# Designing a minibinder for a YopX domain protein

The target is a YopX protein domain-containing protein.

Target sequence: MQVKDIHSTSETPWEFSVRQRIGDYIIEYRELIEFSQGSPLIGSLYINNEKIGKEELFGGPYLLKKNYLYIPKYVRKLWMSGFILCKIDLRTGQMENIGTIKSLIYLGCKDER

Starting binder: QSLNSENMKFIVALAVNMEGEFEPPVLGGNYDEEEVEEFVEELERILRREMRKHGGGRRLLRKLDQ

Predicted starting complex, target first:
Amino acid sequence: MQVKDIHSTSETPWEFSVRQRIGDYIIEYRELIEFSQGSPLIGSLYINNEKIGKEELFGGPYLLKKNYLYIPKYVRKLWMSGFILCKIDLRTGQMENIGTIKSLIYLGCKDER
Amino acid sequence: QSLNSENMKFIVALAVNMEGEFEPPVLGGNYDEEEVEEFVEELERILRREMRKHGGGRRLLRKLDQ
């Protein structure tokens, strides 16, 4: 049986892989929680057992392109909670926010097959 | 999540704004318009269903890769 990819609709912001090995990277969420009842899951992100960021929490699913991880990053403001798309260079741990805060972000791709 | 750029035909980022509306998808890669439209429509249907399903407050079980 073919390995199901994140682009086949089996993973959602409420149900995604907690731990994966992709090439030289082990990508793992820890302490996944709902930030409110029924909300998407968020948790700490670890790459090769090293925590990414200080107190940042991340949702899923994510998309890996070469050494860059694209992942929803949880944002909590006084009057709202949401996500901003985050690009993480897995070689350095540097993070870059892309765009503006959204109530939900979903990342997917289609394989050649 | 397990895929790298060498195996991808195209990527899709979908976002729901703070008003609850889907924004135009952000696309990348090598795609034809029909294929992407079908894929995006399917994703939007799934996300609407999941948002309704979880809007009433059911906690999802954590899923582990095998």

All the structures and binding changes described here are computed predictions, not laboratory measurements.

1. Would a variant with H54M and R62I outcompete the starting binder? No, it is predicted to lose badly. The binder's loop residue H54 rests against target W14 and G38, while R62, in its second helix, has no lasting contact. The variant cannot be placed reliably on the target, and neither mutation can be blamed alone. The starting binder remains the reference, meaning the best design so far, on which each variant is built.

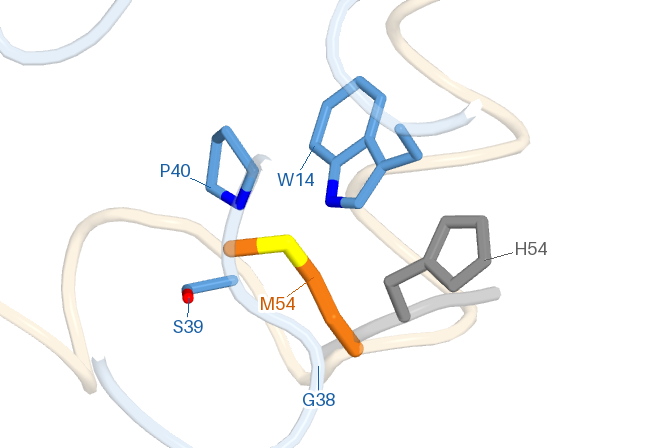
H54M near target W14, G38, S39 and P40, with the old side chain in gray, the new one in orange and target residues in blue. Throughout, dashed lines are the polar contacts of just the one model drawn; a bond that most other predictions lack is treated as absent in the text.

2. How would binding shift if the binder took on E44K? It is predicted to strengthen. This position in the first helix makes no stable contact with the target as either glutamate or lysine, so direct contacts do not explain the gain. Reversing the charge may help the helix or the binder's overall electrostatics. E44K joins the reference.

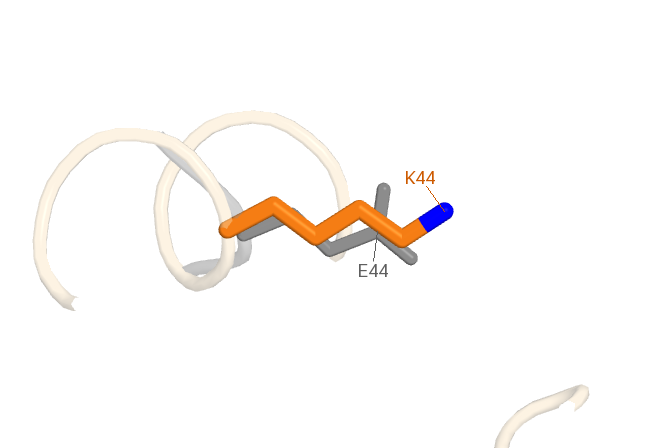
E44K, with no target residue near enough to draw.

3. How does K9D alter the way the binder recognises the target? Modelled recognition worsens. In the binder's first strand, both residues form a backbone hydrogen bond with target K110 and lie against target E112. Aspartate, however, puts a negative charge beside that glutamate, and repulsion is the likely cost. K9 stays.

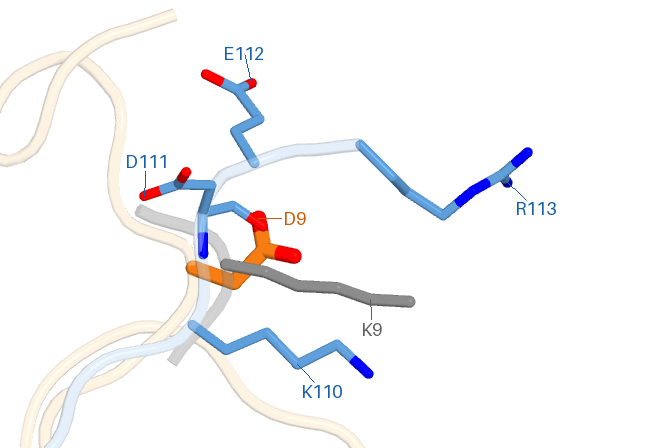
K9D beside target K110, D111, E112 and R113.

4. Assuming the L14E variant were built, would it beat the reference? Probably not; it is predicted to fall far short. Binder L14, in the first strand, pairs its backbone with target Y106, and with glutamate there no dependable bound arrangement emerges. Either residue could supply the backbone bond, which suggests that the trouble lies in placing a charge where the fold or interface needs a hydrophobic side chain.

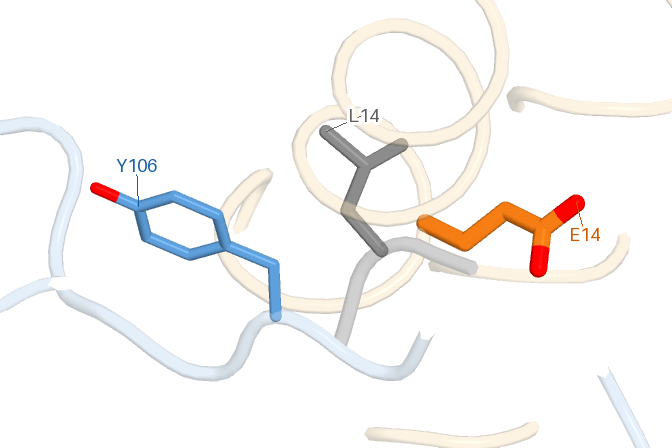
L14E beside target Y106.

5. If N17D were adopted, would it be worth keeping? Not especially; predicted binding barely changes. At the end of the binder's first strand, aspartate preserves the backbone hydrogen bond that asparagine makes to target S103, probably helped by their similar shapes. Binder E42 and I46 pick up contacts with target T9 and Y106 respectively, to no clear benefit. The reference keeps N17.

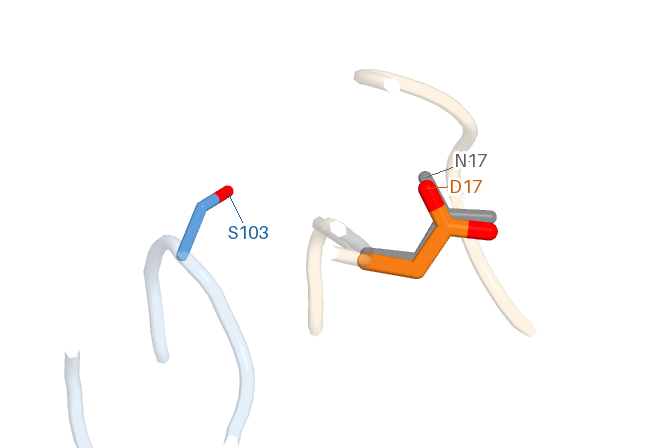
N17D next to target S103.

6. Would the M18P variant outcompete the reference? Plausibly not; the prediction has them evenly matched. The binder's loop residue M18 touches target M80, I101, K102 and S103, whereas proline reaches only M80. Elsewhere, binder E35 gains a salt bridge to target K110, and binder I46 meets target Y106. Either these compensate or the methionine's extra reach matters little. The mutation is left out.

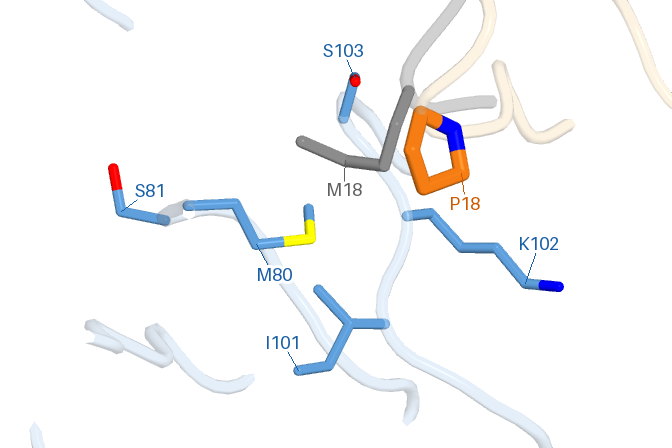
M18P among target M80, I101, K102 and S103.

7. How would binding shift with N17T? It is expected to weaken sharply. Binder N17 hydrogen-bonds through its backbone to target S103, but the threonine variant yields no trustworthy complex to inspect. Since aspartate is tolerated here, shape may be the issue: threonine branches right beside the backbone and could disturb the point where strand gives way to loop. N17 stays.

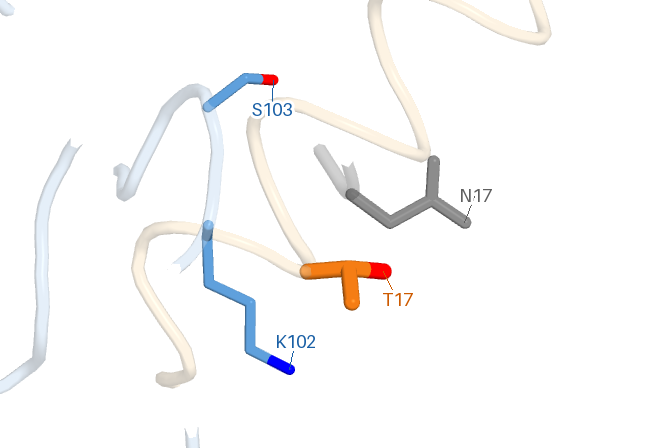
N17T near target K102 and S103, with the variant overlaid on the earlier design's pose.

8. How do E50P and H54F together alter recognition of the target? Predicted recognition is essentially unchanged. In the binder's first helix, proline keeps the glutamate's contact with target W14 but loses target T12. In the following loop, phenylalanine leaves W14 and lies across target F35, G38, S39 and P40. Its broader contact might offset proline's tendency to disrupt a helix, but the effects cannot be separated. Neither is kept.

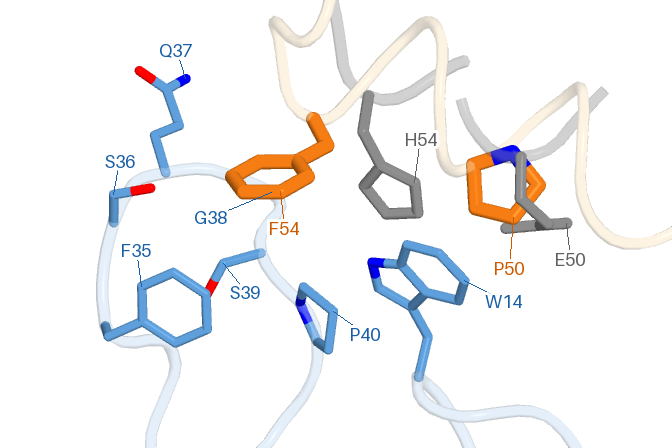
H54F and E50P near target W14 and F35 through P40, with the old binder overlaid on the new pose.

9. If a variant with M8E and E23R were built, would it beat the reference? Probably not; its computed binding is far weaker. At binder loop position 8, glutamate keeps the contact with target C109 and adds a salt bridge to target K65. In the second strand, arginine gives up binder E23's salt bridge to target K102 and finds no regular partner. Losing that charge pair, losing the hydrophobic methionine, or both could outweigh the new bridge. Both mutations are dropped.

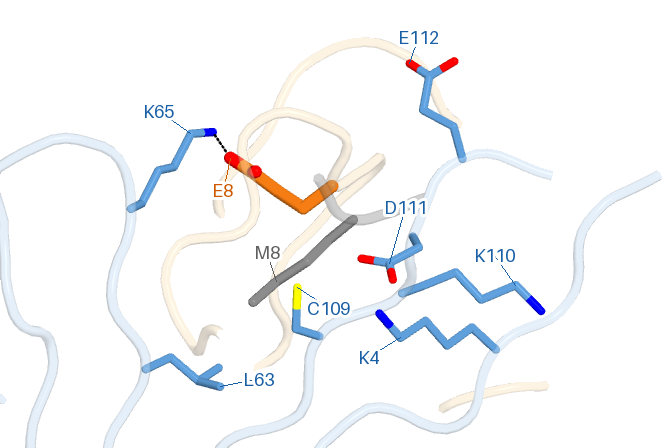
M8E with nearby target residues including L63, K65 and C109.

10. Would G56D be worth keeping? Not especially; modelled binding hardly moves. G56, in the binder's second helix, only grazes target Q37 and G38. Aspartate forms a backbone hydrogen bond with Q37 and settles against target G38 and S39, while binder S5 gains a hydrogen bond to the backbone of target L64. The added contacts bring no evident advantage, and the reference is unchanged.

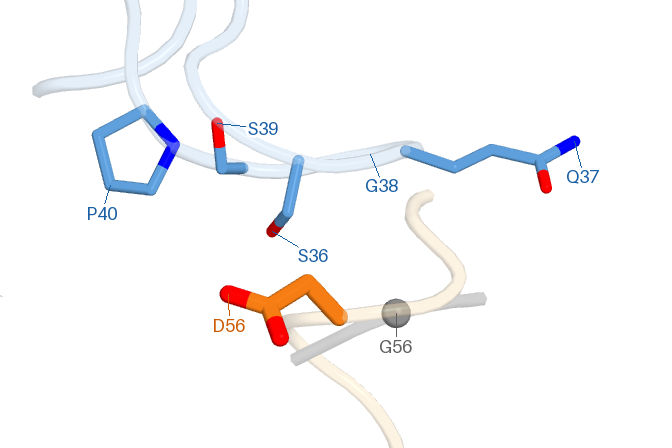
G56D beside target S36, Q37, G38, S39 and P40.

11. Would the G56H variant outcompete the reference? Plausibly not; they are predicted to be about level. Where the binder's glycine just brushes the target loop, histidine spreads over target W14, G38, S39 and P40, though without a hydrogen bond. Simply covering more of this surface seems insufficient, and histidine is not adopted.

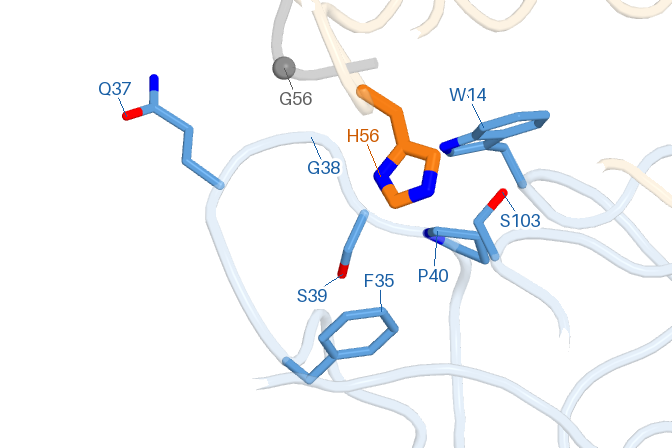
G56H with nearby target residues including W14, G38, S39 and P40.

12. How would binding shift if the binder took on E35D? It is predicted to weaken. In the reference, E35 in the first helix makes only glancing contact with target K110, and aspartate, one carbon shorter, loses even that. Reduced reach toward the positive charge may contribute, although so faint a contact is an uncertain explanation. A new contact between binder L47 and target W14 does not rescue the variant, so E35 stays.

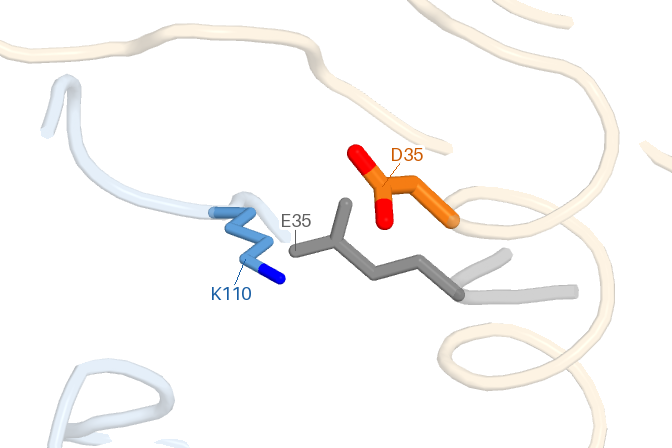
E35D near target K110.

13. How does K63V alter the way the binder recognises the target? Computed recognition stays about the same. Neither lysine nor valine at this site in the binder's second helix engages the target consistently, which fits the neutral result. Binder E42 gains a contact with target H7 to little effect, and the mutation is set aside.

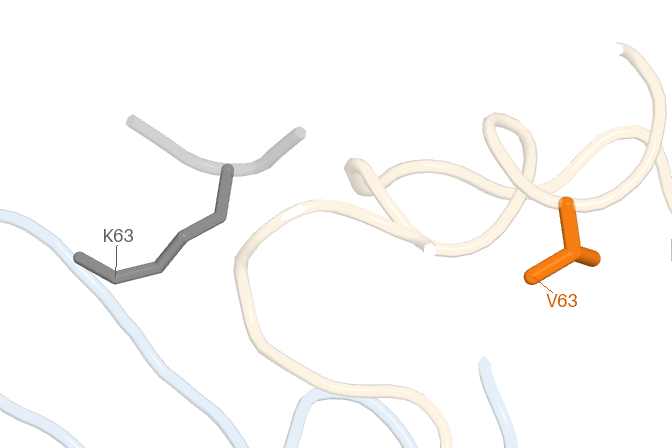
K63V, with the old binder overlaid on the new pose and no target residue near enough to draw.

14. Assuming the G56E variant were built, would it beat the reference? Most likely yes, according to the prediction. In place of glycine's fleeting contacts, binder E56 hydrogen-bonds to target S36, pairs its backbone with target Q37 and leans on target S39. Along the binder's first helix, E35 gains a salt bridge to target K110, I46 meets target Y106, and E50 hydrogen-bonds to target T12. Since aspartate and histidine bring no gain, glutamate's combination of length and charge may seat this region better. G56E is carried forward.

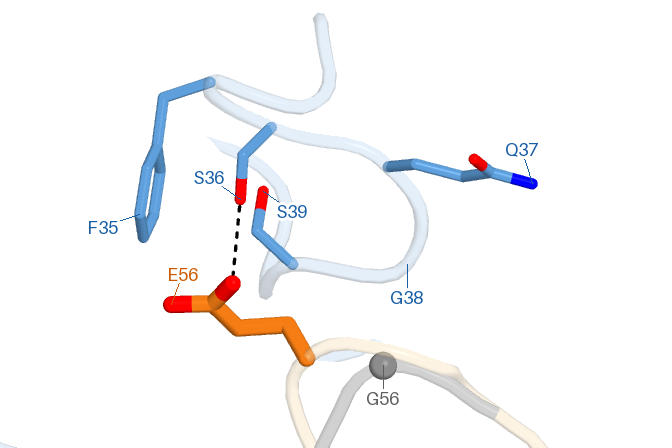
G56E beside target F35, S36, Q37, G38 and S39.

15. If N4F and E56N were adopted, would they be worth keeping? No, predicted binding declines steeply. Binder loop position 4 only skims target L64 before and after. Binder N56 retains the hydrogen bonds to target S36 and Q37, so those bonds alone cannot secure a good result. The losses lie elsewhere: binder I46, E50 and L60 give up interactions with target Y106, T12 and S103 respectively. The helices may sit less well, but either mutation could be responsible.

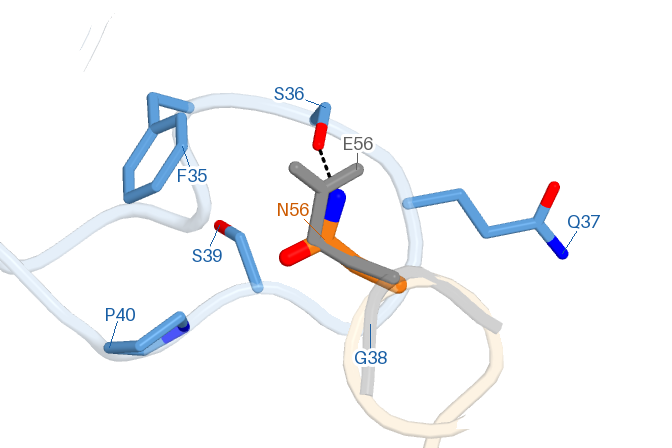
E56N beside target residues F35 through P40.

16. Would the V36A variant outcompete the reference? Yes, it is predicted to. Neither valine nor alanine at this position in the first helix holds a contact with the target, and neighbouring binder E35 even loses its salt bridge to target K110. The contacts therefore do not account for the gain. Alanine favors helices more than valine does, so the benefit may lie within the binder's fold. V36A enters the reference.

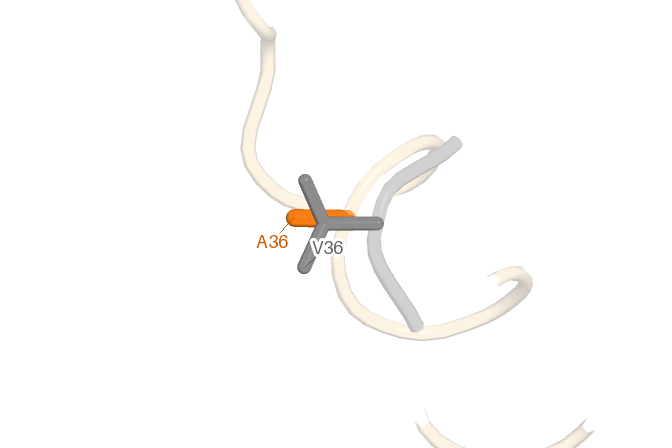
V36A, with no target residue close enough to show.

17. How would binding shift with P25S and G28A together? It is expected to strengthen. Both lie in the binder's second strand. Position 25 remains without a stable target contact, while A28 reaches target K65, which glycine did not. Binder I11 now meets target Y70, and binder L27 meets target Y70 and L85, although binder E23 and E56 shed some contacts. The strand may be settling into better hydrophobic packing. Neither mutation can take sole credit, and both are kept.

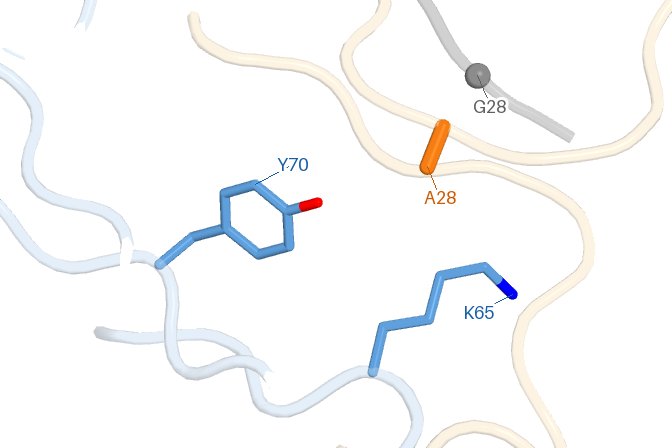
G28A near target K65 and Y70.

18. How does A15L alter recognition of the target? Predicted recognition worsens. In the binder's first strand, A15 sits against target K102, and leucine extends to target I105 as well. Binder M8 and L14 also gain interactions, but binder F39 loses its contact with target T9. The larger side chain may nudge the binder out of its preferred fit, so A15 stays.

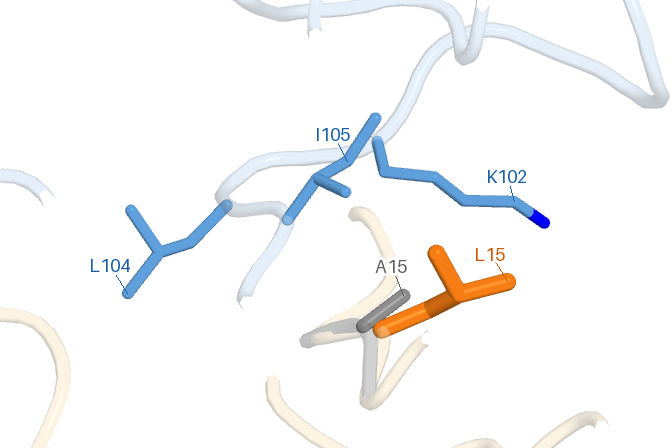
A15L beside target K102, L104 and I105.

19. If the M18N variant were built, would it beat the reference? Probably not; they are modelled as even. The binder's loop methionine lies against target M80, I101 and K102, while asparagine instead hydrogen-bonds to target S103 and the backbone of I101. Binder L3 gains a contact with target I22, and binder S5 loses its bond to target K66. As with proline, this position appears to accept quite different chemistry. M18 is retained.

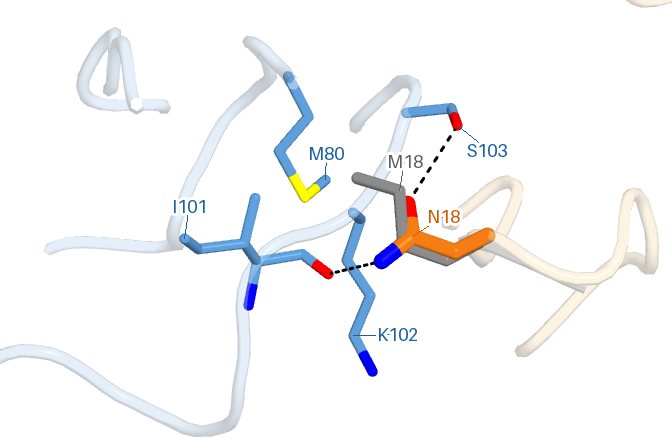
M18N among target M80, I101, K102 and S103.

The best design overall carries P25S, G28A, V36A, E44K and G56E, and is predicted to bind far better than the starting binder.

Final binder: QSLNSENMKFIVALAVNMEGEFEPSVLAGNYDEEEAEEFVEELKRILRREMRKHGEGRRLLRKLDQ

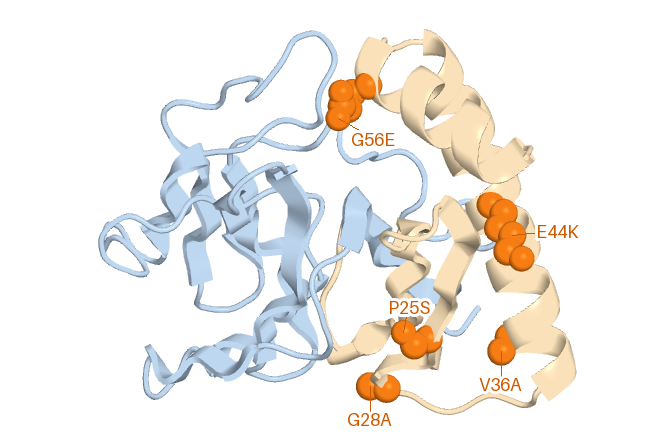
The whole final complex, with the target in pale blue, the binder in pale orange and side chains that differ from the start as orange spheres.

The predictions favor a binder built around strand pairing, with the backbones of binder K9, F10, V12, L14 and V16 bonded along the target's S103 to K110 stretch. Side chains still matter on that strand. Lysine is preferred to aspartate at position 9, beside target E112, leucine to glutamate at 14, and small alanine to leucine at 15. Position 17 accepts asparagine or aspartate, but not threonine.

Hydrophobic contacts flank the strand in the modelled complex. Binder I11 and L27 meet target Y70, in an arrangement favored by the binder's S25 and A28 together. From the first helix, binder F39, L43, I46, L47 and M51 cover a surface that includes target T9, W14, L104 and Y106. At binder position 56, facing the target loop around G38, glutamate does best of the residues tried. Away from direct contact, the predictions favor alanine at 36 and lysine at 44, while positions 18 and 63 tolerate the changes tested.

Beyond the unfavorable strand mutations, the predictions argue against shortening binder E35 and against the pairs H54M with R62I, M8E with E23R, and N4F with E56N. They also caution against adding bulk just to gain contacts, since a side chain can touch more of this target with no improvement in predicted binding.